# Fitting a minibinder to a bacterial HD domain-containing protein

Let's begin with a tryptophan. It sat on a helix of our target, a bacterial HD domain-containing protein, with its broad indole ring in the middle of the binding site. Facing it was a helical minibinder of 79 residues. Every structure and every change in binding here was predicted by a computational model, and none was observed in an experiment.

The target: MKEHINQFIAEVTKAARNPRFKHHSWYVDYHLKIVEKIAISLCRKYPAANRSVVLLLVWLHDYGKMVDYEHQHEATITFGREKLAKIGFKPAMIDQALEYVKIIDNHGRGDLAQAPIEVKIVSSADGAAHLIGPFYAVYWYENPQKSICEIMAGNRKKADMEWKEKIVLPEVKKEFKKRYEFILEQNGYGRIISFKN

The starting binder: MSDSSSEEDDEKLQKVLKILVEAGFDQEEAYFVINMLQLLKRSGLFTEEVVEAVIIQLSKNVGPDVLEKARDILEEMVS

Predicted complex (target, then binder):
Amino acid sequence: MKEHINQFIAEVTKAARNPRFKHHSWYVDYHLKIVEKIAISLCRKYPAANRSVVLLLVWLHDYGKMVDYEHQHEATITFGREKLAKIGFKPAMIDQALEYVKIIDNHGRGDLAQAPIEVKIVSSADGAAHLIGPFYAVYWYENPQKSICEIMAGNRKKADMEWKEKIVLPEVKKEFKKRYEFILEQNGYGRIISFKN
Amino acid sequence: MSDSSSEEDDEKLQKVLKILVEAGFDQEEAYFVINMLQLLKRSGLFTEEVVEAVIIQLSKNVGPDVLEKARDILEEMVS
């Protein structure tokens, strides 16, 4: 189990750092590793959570981006299944992990409030990771064809979706509330008094 | 967690802000630009590619003389 997960993490890391991947310069270090850190910390608070399942979900849920960015959700299911089987994960574990990924992708069946604890942990960690890292700045420079006004509006919409839909654990909401409010302020509302202060 | 390199970068970004605002760039958008550049620098993601993308985006609103001044300062921050 642990050795299979470590092998999958290594393969996702290699795929995510490949120059063909749109976000190769930052995705591992400023998204996936941050999600992992938050999710593992949450496992300590939720001892009923299967830590191996949480860790697998962190590295699986966006796998399709590295394979077929335009069809990433389908690619995660199809090529994630193939990759996990090739590594040697048992079919029951593969089925469970992919069912959980469908829920995380916010168009799965059922409310996140009623989801397995592992799903709540990873969804909350994924949402929170966007509030820590340079995600909104990276979105800006990766889209130089968009106006600054369009970028700021898109960032506010993204932050609202992360906050309202993905972060479902109360302690994560409490911990990240000020960061969420600051991101909204930076992207169109609120006054910046001085960069020196 | 003070950092003297960060203070020098903050001073350079204040100069860029002043250049943009004096050239008529929208003040709220100028603050967004400065905040995002600061975040990219602190994250270790401030590269030549970032400078080029930023200059392309700013060129929609200000002339080449202003852009060259801003570019010169931003290039000093690449390291």
């Amino acid at each position: 189990m642990k050795e299979h997960i470590n092998q999958f993490i290594a393969e996702v890391t290699k795929a995510a750092r490949n120059p063909r991947f749109k976000h190769h310069s930052w995705y591992v270090d400023y998204h996936l590793k941050i999600v992992e850190k938050i999710a593992i910390s949450l496992c300590r608070k939720y001892p009923a959570a299967n830590r191996s399942v949480v860790l697998l979900l962190v590295w699986l849920h966006d796998y399709g981006k590295m394979v077929d960015y335009e069809h990433q959700h389908e690619a995660t299911i199809t090529f994630g299944r193939e990759k996990l089987a090739k590594i040697g994960f048992k079919p029951a574990m593969i089925d469970q992990a992919l069912e959980y990924v469908k829920i995380i992708d916010n168009h799965g069946r059922g409310d996140l409030a009623q989801a397995p604890i592992e799903v709540k942990i990873v969804s909350s960690a994924d949402g929170a990771a966007h509030l820590i890292g340079p995600f909104y700045a990276v979105y800006w420079y990766e889209n130089p064809q968009k106006s600054i006004c369009e970028i700021m509006a898109g960032n506010r919409k993204k932050a609202d979706m992360e906050w309202k839909e993905k972060i479902v654990l109360p302690e994560v909401k409490k911990e990240f509330k000020k960061r969420y409010e600051f991101i909204l302020e930076q992207n169109g509302y609120g006054r910046i008094i001085s960069f020196k202060n | 967690m003070s950092d003297s390199s960060s203070e020098e970068d903050d001073e350079k970004l204040q100069k860029v802000l002043k250049i943009l605002v004096e050239a008529g760039f929208d003040q709220e958008e100028a603050y967004f630009v400065i905040n995002m550049l600061q975040l990219l620098k602190r994250s270790g993601l401030f590269t030549e590619e970032v400078v080029e993308a930023v200059i392309i985006q700013l060129s929609k609103n200000v002339g080449p003389d202003v852009l060259e001044k801003a570019r010169d300062i931003l290039e000093e921050m690449v390291s």

That tryptophan was the target's Trp140, and the binder's second and third helices met it with Phe32, Val33, Met36, Leu37, Val54 and Gln57. To one side, the target offered Ile148, Ile151 and Met152. To the other lay its Pro134, Ala137 and Tyr141, then Trp26 and Tyr30. A target loop containing Pro144, Gln145 and Lys146 presented backbone groups for hydrogen bonding.

A script chose the swaps, always in the binder. Each candidate was built from the current lead, the best design so far, and compared with it.

## Val33Phe, Ile34Met and Leu45Val

With Val33Phe, Ile34Met and Leu45Val, predicted binding was far weaker. The model could not place this candidate reliably, so we have only the old contacts. Val33 had rested against the target's Trp140, Leu45 had reached its Trp26, Tyr30 and Pro134, and Ile34 had no steady partner. Phenylalanine may have crowded the indole, or valine fallen short of its patch.

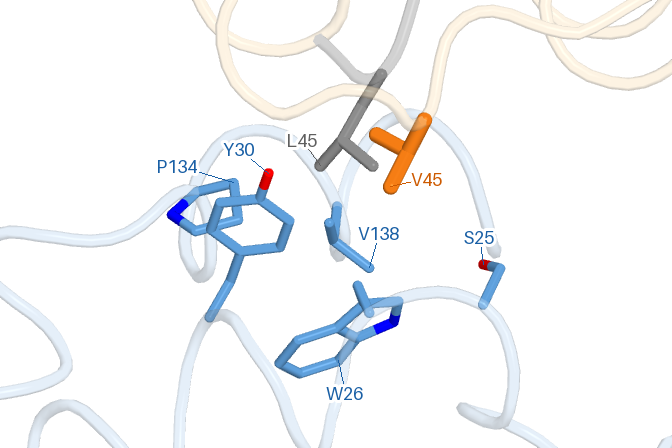
Leu45Val near the target's Trp26, Tyr30 and Pro134, with the old side chain gray, the new one orange and target residues blue. Here and below, any dashes link polar atoms that lie close in one sampled model; the text goes by what most predictions agree on, which may be fewer bonds.

## Leu17Ile, Glu29Ala and Leu37Val

The candidate carrying Leu17Ile, Glu29Ala and Leu37Val underperformed in silico. Position 17 stayed outside the interface, and Ala29 still met the target's Ile148. Val37, a carbon shorter than leucine, only grazed Trp140. The binder's Leu40 and Val50 picked up that ring, with Phe46 replacing Val50 against the target's Tyr141. Perhaps this rearranged packing was a poorer fit, though no swap was isolated.

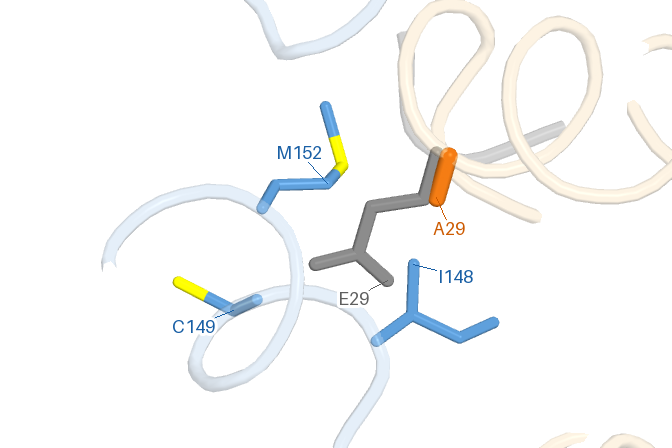
Glu29Ala beside the target's Ile148, Cys149 and Met152.

## Leu39Phe and Leu40Trp

Leu39Phe with Leu40Trp was disfavored by the calculation. Phe39 kept the target's Pro134 but lost Ala137, while Trp40 added Pro134 and Val138 to its existing partners, Ala137 and Tyr141. Elsewhere, the binder's Leu45 lost Trp26 and Pro134, and its Gln57 traded a hydrogen bond with Trp140 for one with the Pro144 backbone. The larger rings may have gained their ground by displacing useful neighbors.

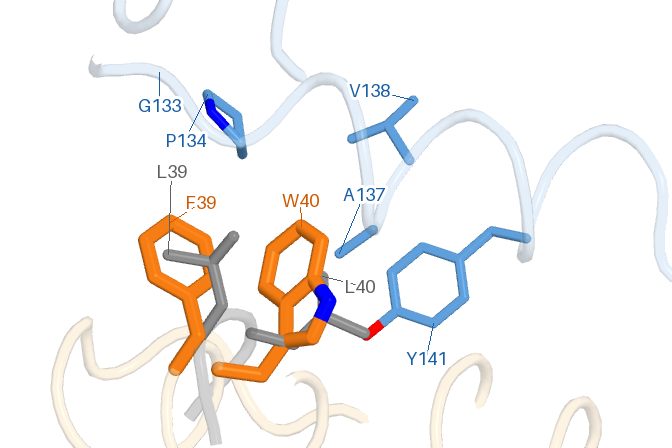
Leu39Phe and Leu40Trp facing the target's Pro134, Ala137, Val138 and Tyr141.

## Gln27Glu

Gln27Glu left predicted binding about where it was. The glutamine had no steady target contact, and the glutamate merely brushed the target's Ser194 and Phe195. A new charge this far out apparently mattered little.

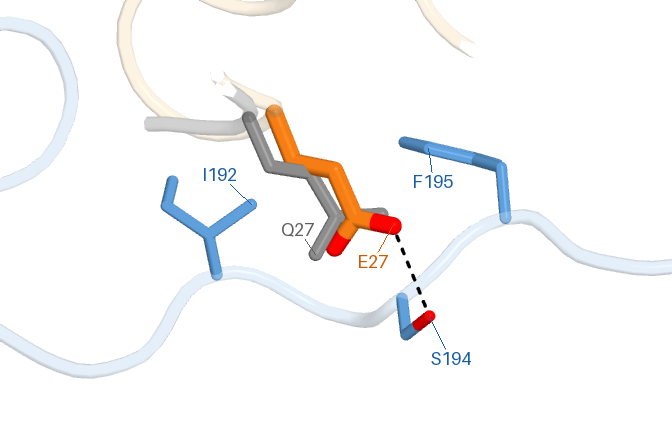
Gln27Glu near the target's Ile192, Ser194 and Phe195.

## Glu29Asp, Ile34Gly and Leu58Lys

Next came Glu29Asp, Ile34Gly and Leu58Lys, a candidate expected to be a much weaker binder. No trustworthy complex emerged. Glu29 had leaned on the target's Ile148, and Leu58 had skimmed it. Ile34 had no steady target contact, but glycine tends to destabilize helices, so the damage may have been to the binder's own fold.

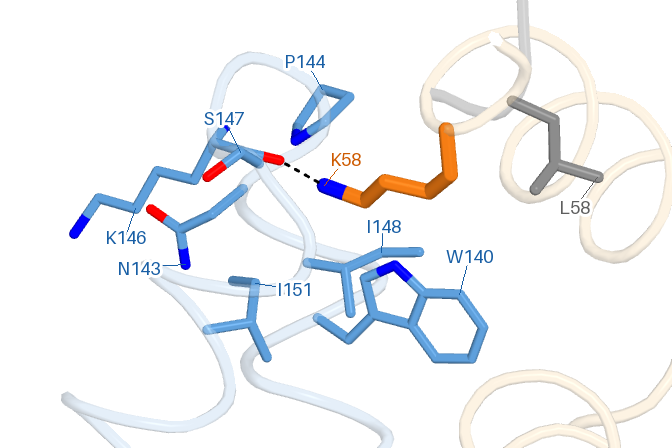
Leu58Lys with the target's Trp140, Lys146 and Ile148.

## Glu29Leu, Leu40Lys and Ala53Val

The calculation strongly disfavored Glu29Leu, Leu40Lys and Ala53Val together, and again the binder's placement was uncertain. Previously, Glu29 had met the target's Ile148, Leu40 had covered its Ala137 and Tyr141, and Ala53 had lightly touched its Tyr141 and Pro144. Burying lysine's charge against a nonpolar patch would be costly, although either companion swap could have contributed.

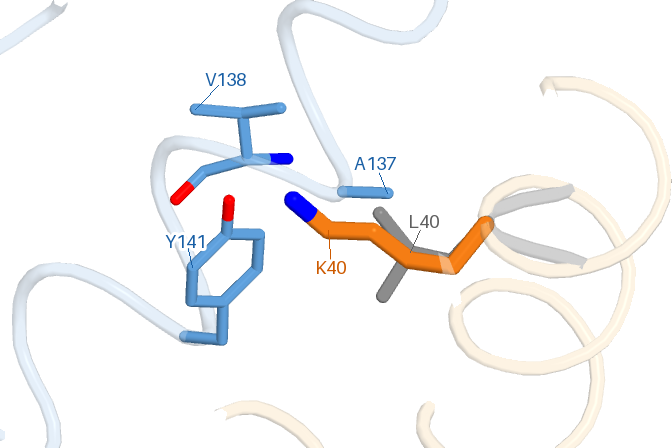
Leu40Lys, laid onto the earlier design's pose, by the target's Ala137, Val138 and Tyr141.

## Asp10Ser, Leu17Ile and Leu45Arg

Predicted binding was much weaker after Asp10Ser, Leu17Ile and Leu45Arg. The first two positions remained clear of the target. Arg45 held on to the target's Tyr30 but gave up Trp26 and Pro134. Despite a few new peripheral contacts, the binder's Leu39 also lost Ala137, and Gln57 lost its hydrogen bond to Trp140. One plausible reading is that this cluster of rings suited leucine's shape and nonpolar tip.

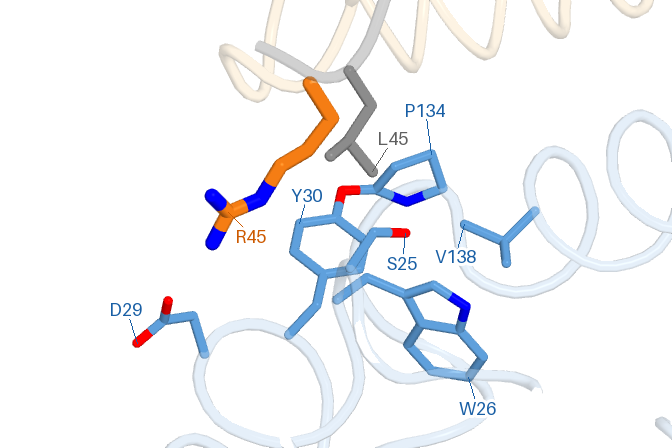
Leu45Arg among the target's Trp26, Tyr30 and Pro134.

## Asp10Tyr

Asp10Tyr performed on a par with the current lead in silico. Neither side chain at this first-helix position found a steady target partner. The binder's Ala53 settled against the target's Tyr141, without an evident benefit.

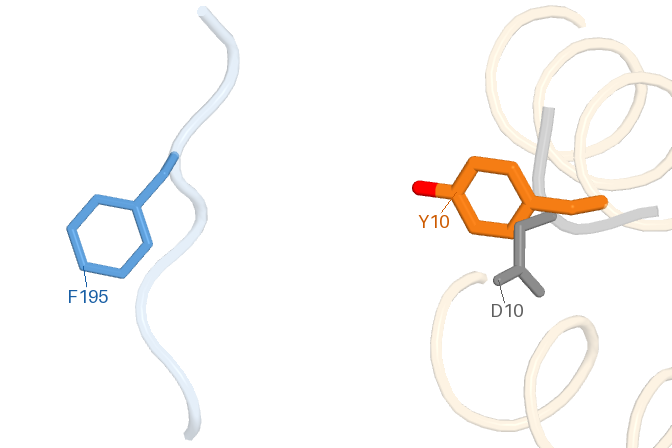
Asp10Tyr with the target's Phe195.

## Leu37Lys and Leu39Ala

Leu37Lys and Leu39Ala gave a candidate that underperformed badly in silico, with no dependable binding arrangement. Leu37 had lain against the target's Trp140, and Leu39 against its Pro134 and Ala137. Putting a charge beside the indole while trimming a neighboring leucine probably undermined the nonpolar face of the binder's second helix.

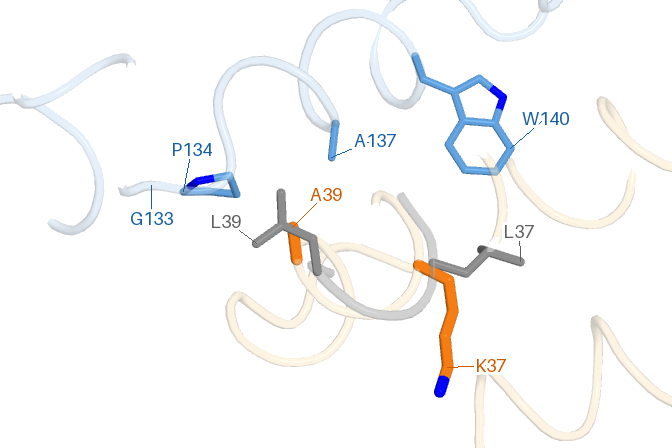
Leu37Lys and Leu39Ala opposite the target's Pro134, Ala137 and Trp140.

## Tyr31Arg and Gly44Ser

The calculation was indifferent to Tyr31Arg with Gly44Ser. Position 31 had no steady target contact either way, and the loop residue at 44 grazed the target's Tyr30 both before and after. These margins seemed to have room for different chemistry.

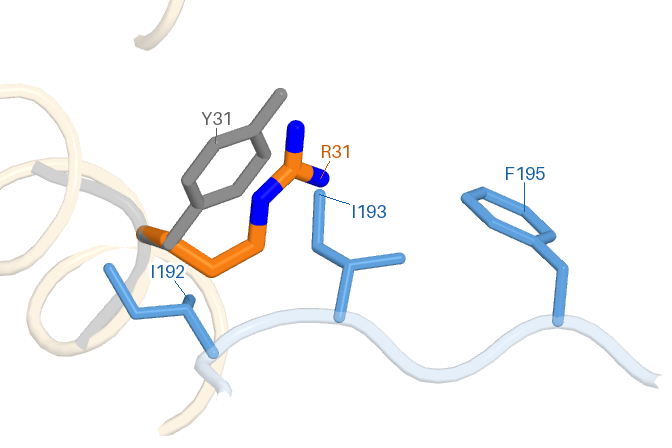
Tyr31Arg near the target's Ile192, Ile193 and Phe195.

## Glu29Val and Tyr31Gln

With Glu29Val and Tyr31Gln, the design was expected to be a far weaker binder. Yet Val29 still met the target's Ile148, Gln31 stayed clear, and the binder's Leu39 and Ala53 gained contacts with Gly133 and Tyr141. The contacts don't explain this result. Every candidate replacing Glu29 had fared worse, which casts suspicion on that change, but it was never made alone.

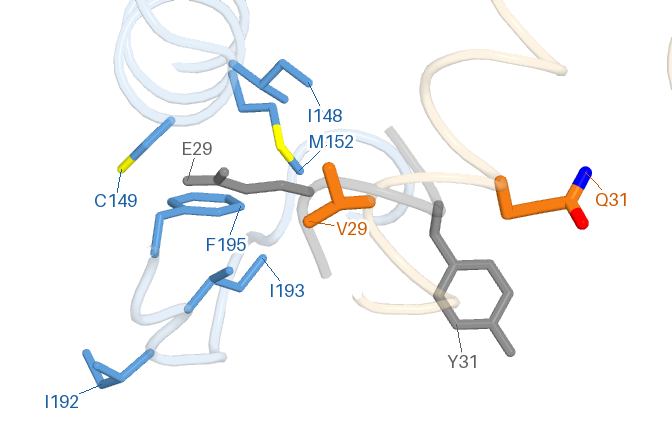
Glu29Val and Tyr31Gln with the target's Ile148, Met152 and Phe195.

## Ile56Met

Ile56Met made no appreciable difference to predicted binding. Isoleucine had just reached the target's Pro144, and the longer methionine lay more fully against it. Perhaps ordering a flexible side chain cost as much as the contact returned.

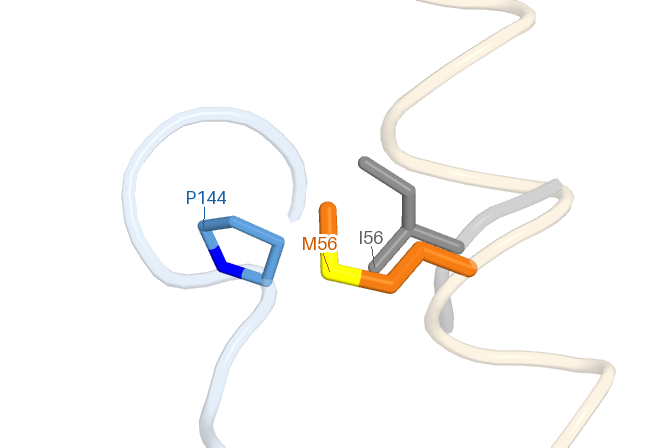
Ile56Met beside the target's Pro144.

## Met36Gln and Val54Ala

Met36Gln with Val54Ala was favored by the calculation. Gln36 kept methionine's target partners, Ala137 and Trp140, and Ala54 still touched Trp140. The binder's Leu40 gained Trp140 and Ala53 gained Tyr141, while Leu39 lost Ala137.

Glutamine offers similar reach with a polar tip, and alanine is compact and suits helices. Together they may have let the binder settle more comfortably around the indole. This candidate became the current lead, carrying both swaps forward.

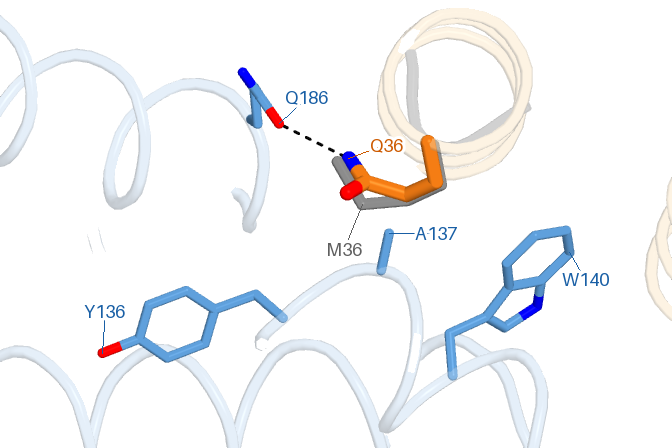
Met36Gln next to the target's Tyr136, Ala137 and Trp140.

## Ser6Arg and Glu68Ala

Ser6Arg and Glu68Ala underperformed the current lead in silico. Neither position, in the binder's first and fourth helices, steadily touched the target before or after, so contacts offer no explanation. Both swaps made the binder more positive, which might have mattered at longer range.

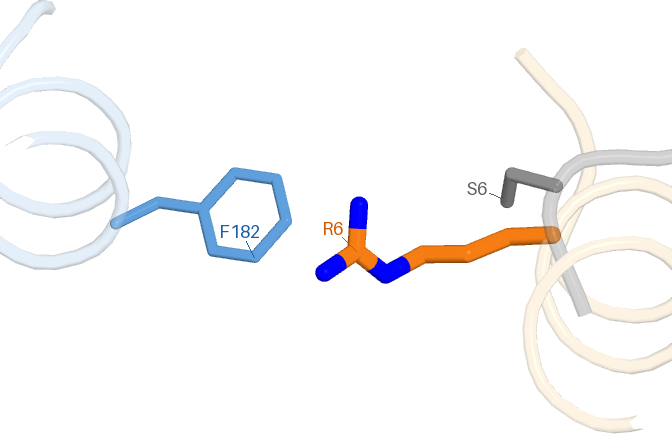
Ser6Arg with the target's Phe182.

## Glu28Asp, Leu39Thr and Glu49Asp

For Glu28Asp, Leu39Thr and Glu49Asp, predicted binding held level. The shorter acids loosened contacts with the target's Met152 and Tyr141, respectively. Thr39 kept Pro134 and recovered Ala137, and the binder's Leu40 added Val138. Gains and losses may have cancelled, and position 39 apparently did not strictly need leucine. These swaps were set aside.

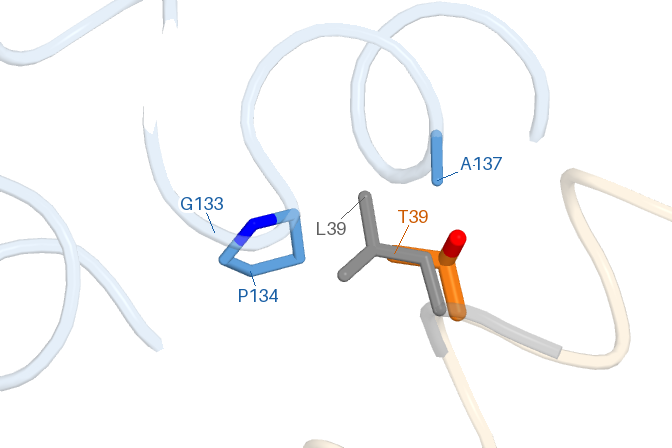
Leu39Thr against the target's Gly133, Pro134 and Ala137.

## Glu49Asp, Ala53Ser and Gln57Asn

The combination of Glu49Asp, Ala53Ser and Gln57Asn outperformed the current lead in silico. Asp49 again had only a light touch on the target's Tyr141. Ser53 kept alanine's contact with Tyr141, added a hydrogen bond to its backbone, and reached Pro144. Asn57 preserved the hydrogen bond to Trp140 and bonded to the backbone of the target's Pro144 and Lys146. The binder's Lys60 also came to rest against Gln145.

Short polar side chains seem well matched to this exposed backbone, since they can form hydrogen bonds with little flexibility to lose. That is an inference about the group, and all three swaps entered the current lead.

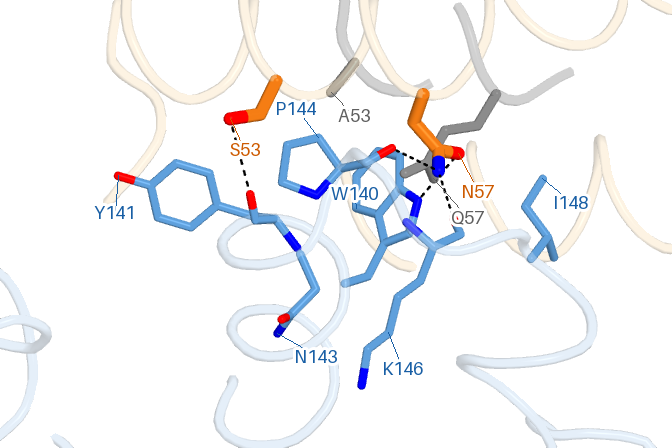
Ala53Ser and Gln57Asn along the target's Trp140, Tyr141, Pro144 and Lys146.

## Phe25Leu

Predicted binding was stronger with Phe25Leu. In this binder loop, phenylalanine had pressed against the target's Ile148, whereas leucine only skimmed it. Meanwhile, the binder's Phe32 gained Asn187 and Leu40 gained Val138. This swap stood alone, so it earns the credit, possibly because less bulk let the second helix seat better. It joined the current lead.

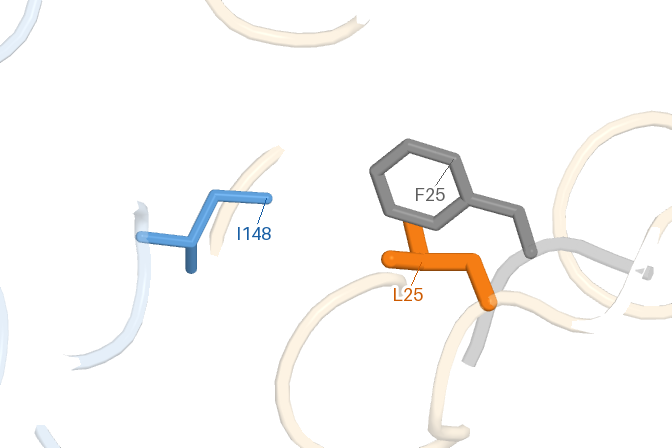
Phe25Leu beside the target's Ile148.

## Lys60Asp and Asn61Asp

Lys60Asp with Asn61Asp was expected to bind about as well as the current lead. Asp60 lost lysine's contact with the target's Gln145, including the backbone hydrogen bond. Position 61 still grazed Ile148, and the binder's Leu40 gained Trp140. The Gln145 bond therefore looked dispensable, perhaps because it was exposed to water. Neither swap was kept.

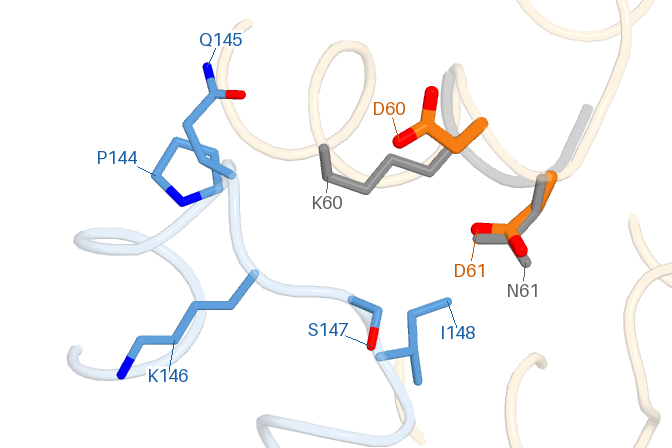
Lys60Asp and Asn61Asp near the target's Gln145, Lys146 and Ile148.

## The resulting design

The best design overall carried Phe25Leu, Met36Gln, Glu49Asp, Ala53Ser, Val54Ala and Gln57Asn. It was expected to be a much stronger binder than the start, and the model was confident in its interface.

Its sequence: MSDSSSEEDDEKLQKVLKILVEAGLDQEEAYFVINQLQLLKRSGLFTEDVVESAIINLSKNVGPDVLEKARDILEEMVS

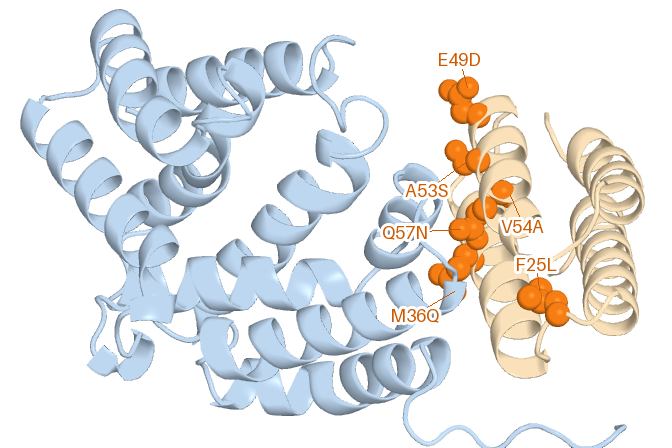
The whole final complex, with the target pale blue, the binder pale orange and side chains that differ from the start as orange spheres.

## What this target wants

So what did the predictions favor? Around the target's Trp140, they favored a close fit from the binder's Phe32, Val33 and Leu37, alongside Gln36 and a small Ala54. Phe32 also bridged to the target's Ile148, Ile151 and Met152, though it was never varied. Medium-sized nonpolar side chains suited the flanks: Leu40 over the target's Ala137 and Val138, Leu45 among its Trp26, Tyr30 and Pro134, and leucine rather than phenylalanine at 25. The binder's Ser43 kept a backbone hydrogen bond with Tyr30.

Along the target's backbone from Tyr141 to Lys146, the favored design used short hydrogen-bonding side chains, Ser53 and Asn57. Peripheral binder positions such as 10, 27, 56 and 60 offered little leverage in the swaps tried.

The predictions argued against positive charges at binder positions 37, 40 and 45, shortening the leucines at 37 and 45, large rings at 33, 39 and 40, and replacing Glu29 or Ile34. Those warnings all came from combined swaps, so each is provisional. Overall, the calculation favored an uncrowded, largely nonpolar seat for the tryptophan, bordered by short hydrogen-bonding side chains.